The binder covered a mostly loop-built surface of a DUF1643 domain-containing protein from Photobacterium lipolyticum. The patch is rich in charged side chains and includes a short stretch of helix. All structures and outcomes described here were computed, and none was tested at the bench.

Target sequence: MERLNYPAFVDSGNIKIETETVDEISFRYELSLPILNGSEKTALVIMMNPAEADNVRSDSTIDRVIRYFEKNEMAFGRVVIGNLYPIYEQNSANLQQHKEQLSKNLKHLEKLIKAIDHIYLGWGKPEKTNTEKLISLEYHETALKVIDLAIDSGKTCCVRGIRDELYPMHLGRMGYKERMVECDLLGLKRKLEIKIELSNKS

Starting antibody Fv: VH: QVQLQESGAEVMKPGASVKISCKATGYTISEYYTEWMKQRPGGGLEYIGEIRISLGYIYYNEKFKGKATFTADTSSNTAYMQLSSLTSEDSAVYYCARSDSPAGYWGQGTTLTVSS VL: DIELTQSPATLSVTPGDSVSLSCRASQSVLDNLHWYQQKSHEPPRLLIKYIDMLESGIPSRFSGSGSGTDFTLSINSVETEDFGMYFCGQALEPPSTFGGGTKLEIK

Here is the predicted structure of the unmutated complex.
Amino acid sequence: MERLNYPAFVDSGNIKIETETVDEISFRYELSLPILNGSEKTALVIMMNPAEADNVRSDSTIDRVIRYFEKNEMAFGRVVIGNLYPIYEQNSANLQQHKEQLSKNLKHLEKLIKAIDHIYLGWGKPEKTNTEKLISLEYHETALKVIDLAIDSGKTCCVRGIRDELYPMHLGRMGYKERMVECDLLGLKRKLEIKIELSNKS
Amino acid sequence: QVQLQESGAEVMKPGASVKISCKATGYTISEYYTEWMKQRPGGGLEYIGEIRISLGYIYYNEKFKGKATFTADTSSNTAYMQLSSLTSEDSAVYYCARSDSPAGYWGQGTTLTVSS
Amino acid sequence: DIELTQSPATLSVTPGDSVSLSCRASQSVLDNLHWYQQKSHEPPRLLIKYIDMLESGIPSRFSGSGSGTDFTLSINSVETEDFGMYFCGQALEPPSTFGGGTKLEIK
């Protein structure tokens, strides 16, 4: 199996990763990628869940994201990747069996959100192989919890855009010259609350 | 070396189904989007849709819903497109491509001829 | 669907000429505009991605420009291997779409 190498502008010797393995299932809470010749600024990028990337090899989504931020006018010196869900995609069907790791992930995200000023949301719409799995994992509630963490921490967030008024657009295929825009966190929170309430009236 | 090898040309009768394969070499097919395109004689390219197994993601262009079905086999590193209920309108060259947004590596193409 | 309109349909030129090919989008595609070359009986070949990013192995005589809805592929000093079809494409919003093409032919 071949994976993407990190670009030369990533300081591969100083990549930081926070992982846990439970019952042979791997969880990634954080992937921190230093950019050579970048500024002192750090970007936090919150996506859906890890695909393949670790401290040795990248994947096509992380490759796009890191190249975007390397070209960004803020000249970030580090990009930190967090996720709504810490489980690697190949194991996503097991999310409900690992509620402890889901809670641990949210606690870790709170730490990251409090520590980092430049926050980008890009977890996308849950229409992948099994949207029903994500709904049963309370995707909208998980997203709302992360939005609340940002609001409660006094942070602003940027997005590529919002799909269907609910979903920060996924970043894995964004253009390198796209401008991120400030997210209306209170508006998004309101929309998520309505969606959750309608789902509960089934 | 990144390469995509498609299955060979097909001649089919109306109403039949065909399955076109796209074998990837030099990379792991599940880690990338595989796009499918149709090109009729005279040149226009049409996007049929795409699949990425690592994300559990499949997208079909509305024009091809019900016509095309995508699958992939990670053990053989091969993506597949099945076309059902064939008509003469399905006669075309079909390409698979690895997409790094945009499609950067293309298969050689599979010529499909549907005739009675 | 985002429609891409290419012009002219055909360009007849002599090797050594410099040319520009136009692609116009029905709505903004931001920087999501790419250029492909296709020779007879071959698959398309990506030349330029995201307006002006030249792919590895593509000669520097190719360049791209534009923004939003209006894009140009330029070939400085056309060589004999450059003759063929040229397509623009976008993948900003599903479905991805392609222009109708410009044929570059020898005169």
């Amino acid at each position: 199996m071949e994976r993407l190498n990190y670009p030369a502008f990533v300081d591969s010797g100083n990549i930081k990763i926070e992982t846990e393995t439970v019952d042979e299932i791997s969880f990634r809470y954080e992937l921190s990628l230093p950019i050579l010749n970048g500024s002192e600024k750090t970007a936090l990028v919150i996506m859906m869940n890890p695909a393949e990337a670790d401290n040795v090899r990248s994947d096509s989504t992380i490759d796009r994201v890191i190249r975007y931020f390397e070209k960004n006018e803020m000249a970030f010196g580090r990009v930190v990747i967090g996720n709504l869900y810490p489980i690697y995609e190949q194991n996503s069907a097991n999310l409900q069996q690992h509620k402890e790791q889901l809670s641990k992930n949210l606690k870790h995200l709170e730490k990251l959100i409090k520590a980092i000023d430049h926050i980008y949301l890009g977890w996308g719409k849950p229409e992948k192989t099994n949207t029903e799995k994500l709904i049963s994992l309370e995707y909208h509630e998980t997203a709302l919890k992360v939005i609340d963490l940002a609001i409660d921490s006094g942070k602003t967030c940027c997005v590529r855009g919002i799909r269907d008024e609910l979903y920060p657009m996924h970043l894995g295929r964004m253009g390198y010259k796209e401008r991120m825009v400030e997210c209306d966190l209170l508006g998004l929170k309101r929309k998520l609350e309505i969606k959750i309430e309608l789902s509960n009236k089934s | 070396q990144v390469q995509l090898q498609e299955s060979g040309a097909e001649v089919m009768k109306p109403g039949a189904s065909v399955k076109i394969s796209c074998k990837a070499t030099g990379y792991t097919i599940s880690e990338y989007y595989t796009e499918w395109m149709k090109q009729r004689p005279g040149g226009g390219l049409e996007y049929i849709g795409e699949i990425r197994i690592s994300l559990g993601y499949i997208y079909y262009n509305e024009k091809f819903k019900g016509k095309a079905t995508f699958t992939a086999d990670t053990s053989s590193n091969t993506a597949y497109m099945q076309l059902s209920s064939l008509t003469s309108e399905d006669s075309a060259v079909y390409y698979c491509a690895r997409s790094d947004s945009p499609a950067g590596y293309w298969g050689q193409g599979t010529t499909l001829t549907v005739s009675s | 669907d985002i429609e891409l309109t290419q012009s002219p349909a055909t360009l007849s030129v002599t090797p050594g000429d410099s040319v520009s090919l136009s692609c116009r989008a029905s709505q903004s595609v931001l920087d999501n505009l790419h250029w492909y070359q296709q020779k007879s009986h071959e698959p398309p070949r990506l030349l330029i991605k995201y307006i002006d990013m030249l792919e590895s192995g593509i000669p520097s005589r190719f360049s791209g420009s534009g923004s939003g809805t209006d894009f140009t592929l330029s070939i400085n000093s056309v060589e004999t291997e450059d003759f063929g079809m040229y397509f623009c494409g976008q993948a900003l919003e599903p479905p991805s779409t392609f222009g109708g093409g410009t044929k570059l032919e020898i005169k």

HC and LC mark the binder's heavy and light chains, each numbered sequentially, and residues without a prefix belong to the target. Each design was compared with the template, the best design up to that point.

In the starting model, Arg173 was met by HC Tyr33 and formed salt bridges with HC Glu35 and HC Glu50. The heavy chain also reached the helix carrying Ser60, Thr61 and Arg64, while the light chain lay along the loop from Gly175 to Glu178.

## Design 1: HC T28E

With HC T28E, predicted affinity fell. HC Thr28, in CDR-H1, had only grazed Met1 and Glu2 at the target's N-terminus. The variant could not be placed reliably, so its contacts were unknown, but a new carboxylate near Glu2 may have been repelled.

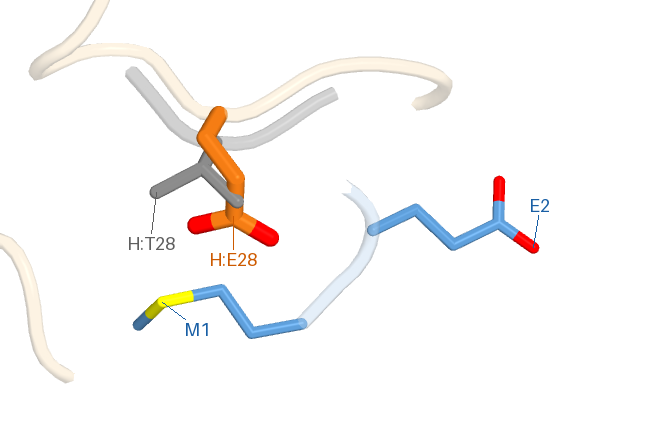
HC T28E beside Met1 and Glu2, with the old side chain in gray, the new one in orange and target residues in blue. The close-ups each come from a single predicted structure, whose polar contacts are dashed; the discussion ignores those that don't recur across predictions.

## Design 2: LC D31W

LC D31W was computed to be strongly unfavorable. LC Asp31, in CDR-L1, had rested against Gly175 and Lys177 and hydrogen-bonded to the backbone of Tyr176 and Lys177, despite the like charge of nearby Glu178. Tryptophan gave no dependable binding mode. Its large ring cannot accept hydrogen bonds as a carboxylate does, which may have mattered against this loop.

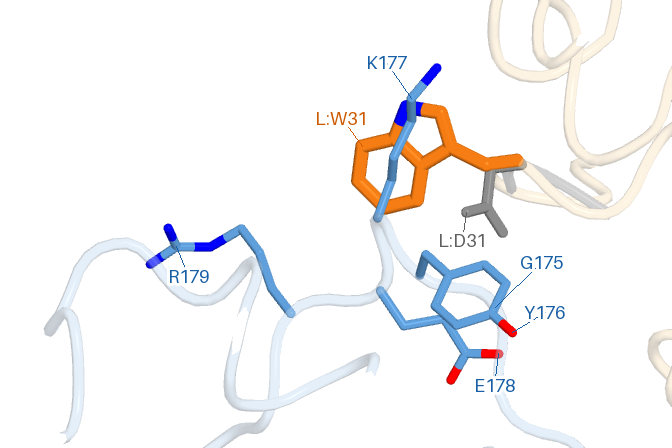
LC W31 from the D31W swap, overlaid on the earlier pose near the Gly175 to Arg179 stretch.

## Design 3: LC A91S

Predicted affinity rose sharply with LC A91S, and this design became the template. Neither alanine nor serine at this CDR-L3 position kept steady contact with the target. Elsewhere, LC Asn32 gained a hydrogen bond to Glu178. The added hydroxyl may therefore have acted indirectly, by helping to arrange neighboring light-chain side chains.

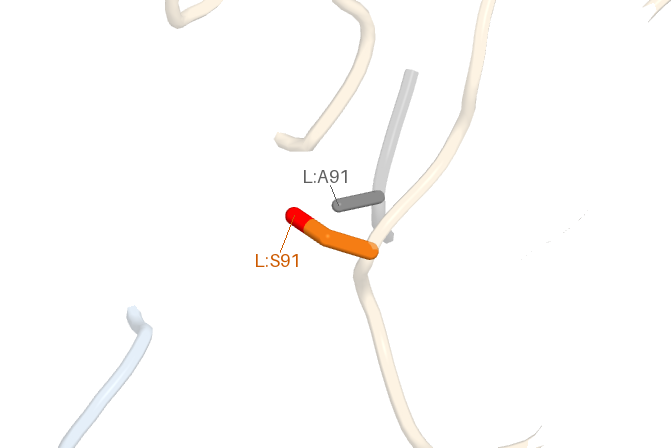
LC A91S, with no target residue near enough to be drawn.

## Design 4: HC R52K

The swap HC R52K was computed to be favorable and was carried forward. In the template, HC Arg52 of CDR-H2 had formed a salt bridge with the target's Glu52 and a hydrogen bond to Ser60. Lysine kept the positive charge and the bond to Ser60 but gave up the salt bridge. The contacts did not explain the improvement.

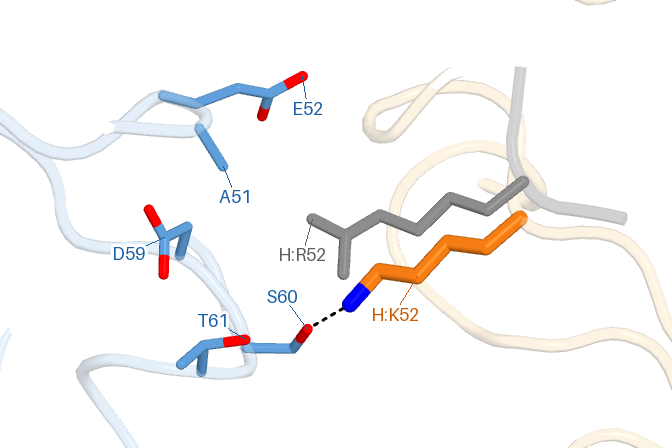
HC R52K among the target's Ala51, Glu52, Asp59, Ser60 and Thr61.

## Design 5: HC Y33D

HC Y33D brought a steep fall in predicted affinity. The ring of HC Tyr33, in CDR-H1, had packed against Arg173, and the aspartate variant found no convincing pose. An acid might seem a natural partner for arginine, but HC Glu35 and HC Glu50 already filled that role. An aromatic face offers the flat guanidinium group a packing surface that aspartate probably could not replace.

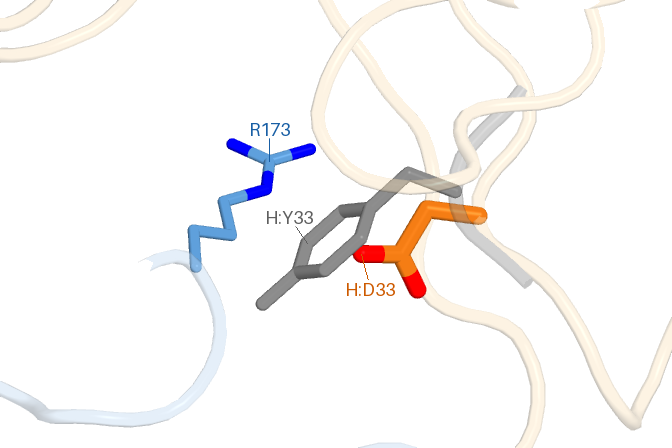
HC Y33D, overlaid on the earlier pose beside Arg173.

## Design 6: LC Y50Q

For LC Y50Q, the computed effect was highly unfavorable. LC Tyr50, in CDR-L2, had hydrogen-bonded to Arg64 and the backbone of Arg173 while packing against Arg64, Met174 and Gly175. It thus bridged the target's helix and loop. The glutamine variant's placement was uncertain, suggesting that a polar tip without the rigid ring was not enough.

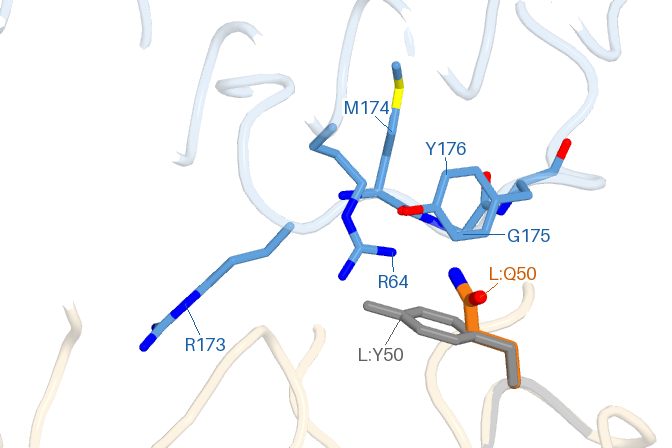
LC Y50Q, overlaid on the earlier pose with Arg64, Arg173, Met174, Gly175 and Tyr176.

## Design 7: LC L30D

Predicted affinity dropped a long way with LC L30D. LC Leu30, in CDR-L1, had leaned on Glu178. The variant adopted a different pose, in which LC Asp30 lay against Arg173 instead. A second acid beside LC Asp31, facing Glu178, plausibly made the original arrangement too repulsive.

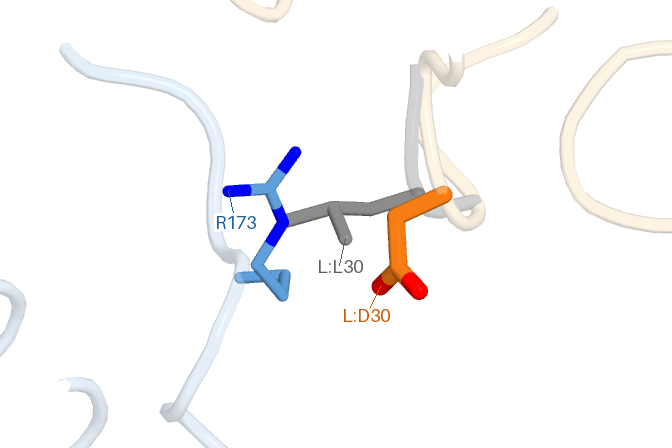
LC L30D near Arg173, with the old binder overlaid on the variant's pose.

## Design 8: LC L30Y

LC L30Y was also computed to be very unfavorable. The leucine's packing against Glu178 was exchanged for a model too uncertain to read. Tyrosine is uncharged, so repulsion could not account for this result. Its broad, stiff ring may have fitted poorly where the aliphatic side chain had sat.

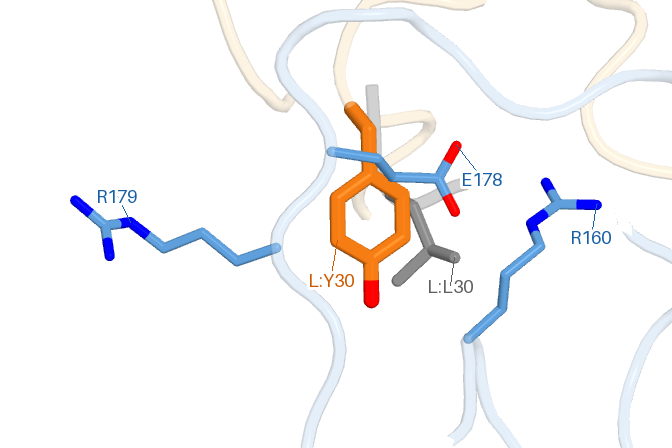
LC L30Y with Arg160, Glu178 and Arg179.

## Design 9: LC D31G

The swap LC D31G cut predicted affinity sharply. In the current template, LC Asp31 packed against Glu178, close to its negative charge. Glycine made no lasting target contact, although LC Tyr50 gained packing against Tyr176. Relieving the like-charge pairing apparently did not repay the loss of the side chain, and glycine may also have loosened CDR-L1.

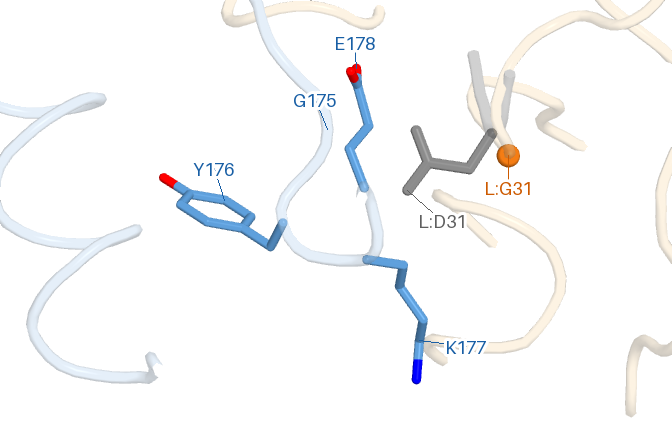
LC D31G alongside Gly175, Tyr176, Lys177 and Glu178.

## Design 10: HC S54Y

HC S54Y proved strongly unfavorable in the calculations. HC Ser54, in CDR-H2, had packed against Glu52. Tyrosine kept that contact and reached Met1 as well, while LC Asp31 gained a hydrogen bond to the backbone of Glu178. These additions left the loss unexplained, and they showed that more contact need not mean a better design.

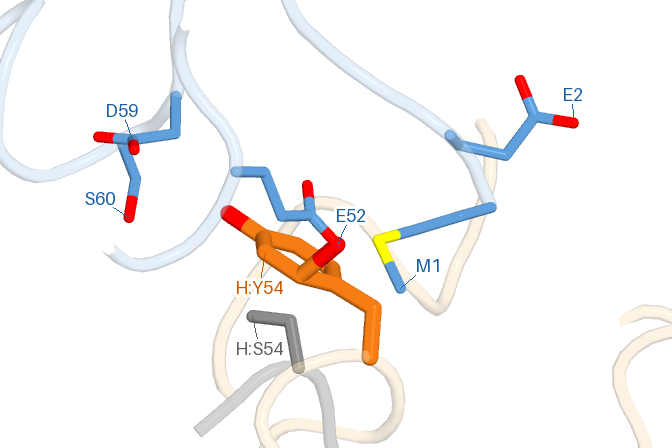
HC S54Y with Met1, Glu2, Glu52, Asp59 and Ser60.

## Design 11: HC Y33Q

Predicted affinity fell with HC Y33Q. Glutamine only brushed Arg173, where tyrosine had packed against it. LC Tyr50 and LC Pro94 picked up packing on Arg173, but the HC Glu35 salt bridge and HC Ser101 packing were lost, and HC Glu31 was no longer near the like charge of Glu52. Together with the aspartate result, this suggested that the ring helped hold Arg173 among its partners.

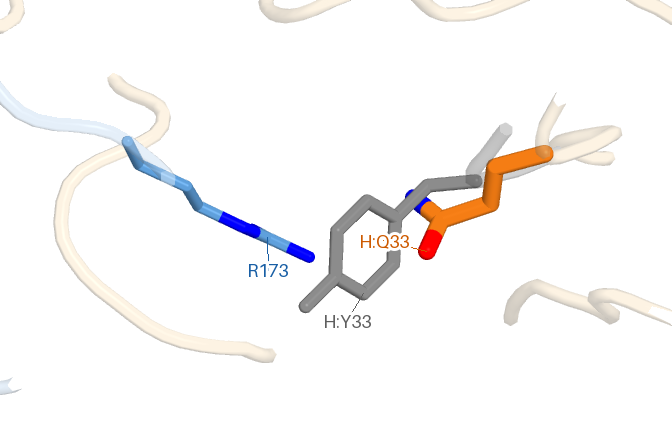
HC Y33Q next to Arg173.

## Design 12: HC G56N

HC G56N left predicted affinity essentially unchanged, and the template was kept. Glycine and asparagine at this CDR-H2 position both made only glancing contact with Asn130. The amide seemed to be accommodated without finding a useful partner.

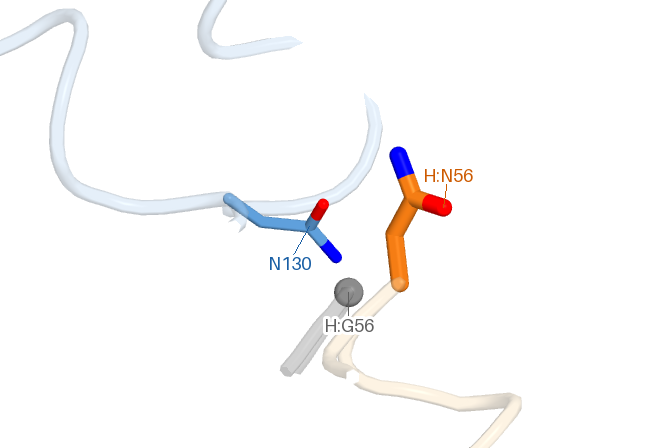
HC G56N next to Asn130.

## Design 13: LC D31H

The computed outcome of LC D31H was unfavorable. Aspartate had packed against Glu178, whereas histidine lay against Arg179 in an altered pose. Tryptophan, glycine and histidine had now all done worse than aspartate, so bulk alone was not the explanation. A compact hydrogen-bond acceptor appeared to suit this loop despite the neighboring acid.

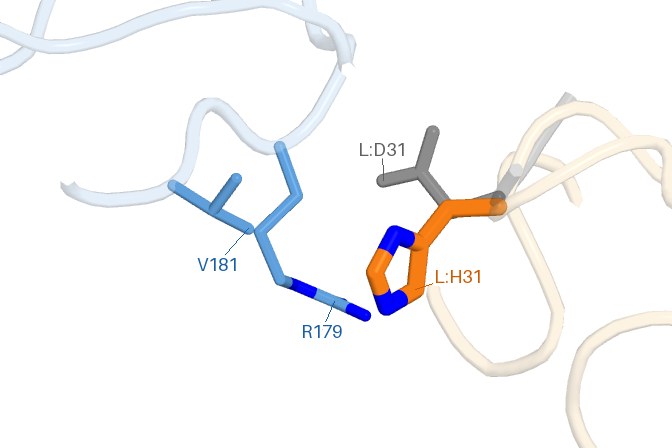
LC D31H near Arg179 and Val181, with the old binder overlaid on the variant's pose.

## Design 14: LC Y50S

With LC Y50S came a large fall in predicted affinity, and no trustworthy pose emerged. Serine retained a hydroxyl but was presumably too short to reproduce tyrosine's bonds to Arg64 and the Arg173 backbone, or to cover Met174 and Gly175. As with glutamine, polarity did not seem to substitute for the ring.

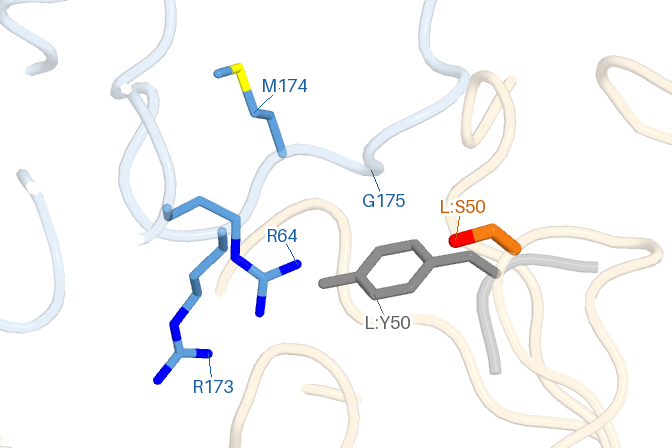
LC Y50S with Arg64, Arg173, Met174 and Gly175.

## Design 15: HC S101G

HC S101G raised predicted affinity and became the new template. HC Ser101, in CDR-H3, had packed against Arg173, which glycine hardly touched. The gains appeared in CDR-H2: the HC Leu55 backbone hydrogen-bonded to Lys128, HC Gly56 formed a backbone-to-backbone bond with Thr129, and HC Ile58 packed against Thr129. Removing the side chain may have let the heavy chain settle closer to that loop.

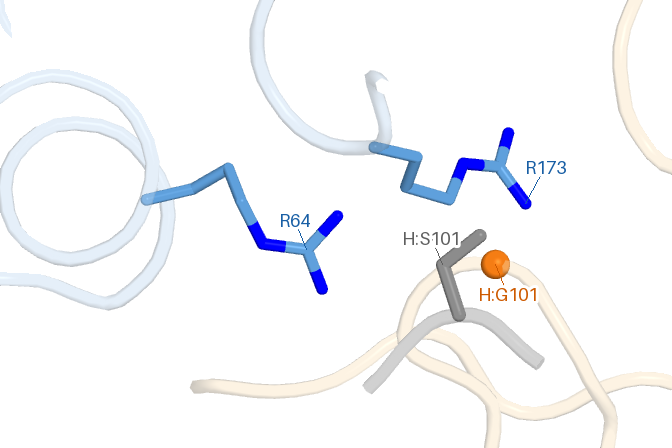
HC S101G with Arg64 and Arg173.

## Design 16: LC L30R

LC R30, introduced by the swap L30R, was computed to be about neutral and was not carried forward. Arginine preserved leucine's packing against Glu178 and added a salt bridge to it, plus a hydrogen bond to the Arg160 backbone. However, it sat near the positive charge of Arg160, and packing was lost between LC Tyr50 and Met174 and between LC Pro94 and Arg163. These effects may have cancelled out.

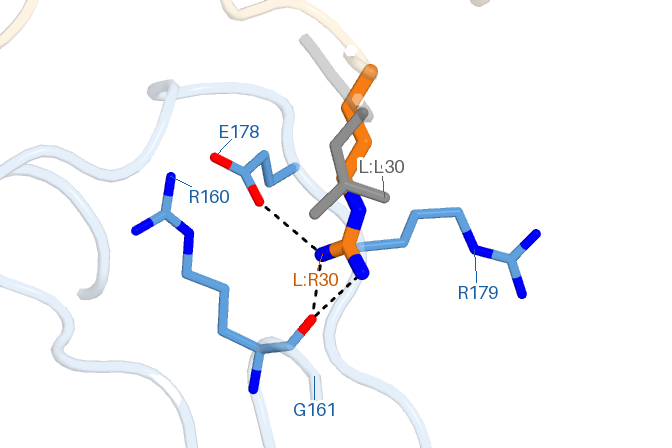
LC L30R with Arg160, Gly161, Glu178 and Arg179.

## The resulting binder

Design 15 was the best overall, combining LC A91S with HC R52K+S101G. Its predicted affinity was far above that of the start, and its interface was modelled with confidence.

Final sequence: VH: QVQLQESGAEVMKPGASVKISCKATGYTISEYYTEWMKQRPGGGLEYIGEIKISLGYIYYNEKFKGKATFTADTSSNTAYMQLSSLTSEDSAVYYCARSDGPAGYWGQGTTLTVSS VL: DIELTQSPATLSVTPGDSVSLSCRASQSVLDNLHWYQQKSHEPPRLLIKYIDMLESGIPSRFSGSGSGTDFTLSINSVETEDFGMYFCGQSLEPPSTFGGGTKLEIK

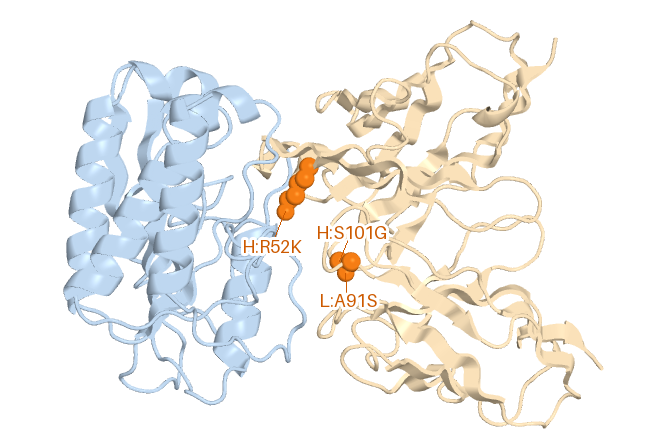
The whole final complex, with the target in pale blue, the binder in pale orange and side chains that differ from the start as orange spheres.

## What the target wanted

The predictions favored an aromatic ring at HC 33 against Arg173, alongside the salt bridges from HC Glu35 and HC Glu50, and a tyrosine at LC 50 spanning Arg64 and the Arg173 to Gly175 loop. Smaller polar replacements were unfavorable at both positions. Near Glu178, they favored aspartate at LC 31 and a side chain with an aliphatic stretch at LC 30, where leucine and arginine did about equally well. The salt bridges from HC Asp100 to Arg64 and from LC Asp52 to Lys177 also featured in the final model but were not tested by swaps.

The computed gains came from modest changes: lysine at HC 52, which kept the bond to Ser60, and serine at LC 91 and glycine at HC 101, which seemed to help other residues engage. The predictions argued against new acids at HC 28 and LC 30, where the target presented glutamates, and against large rings at LC 30, LC 31 and HC 54.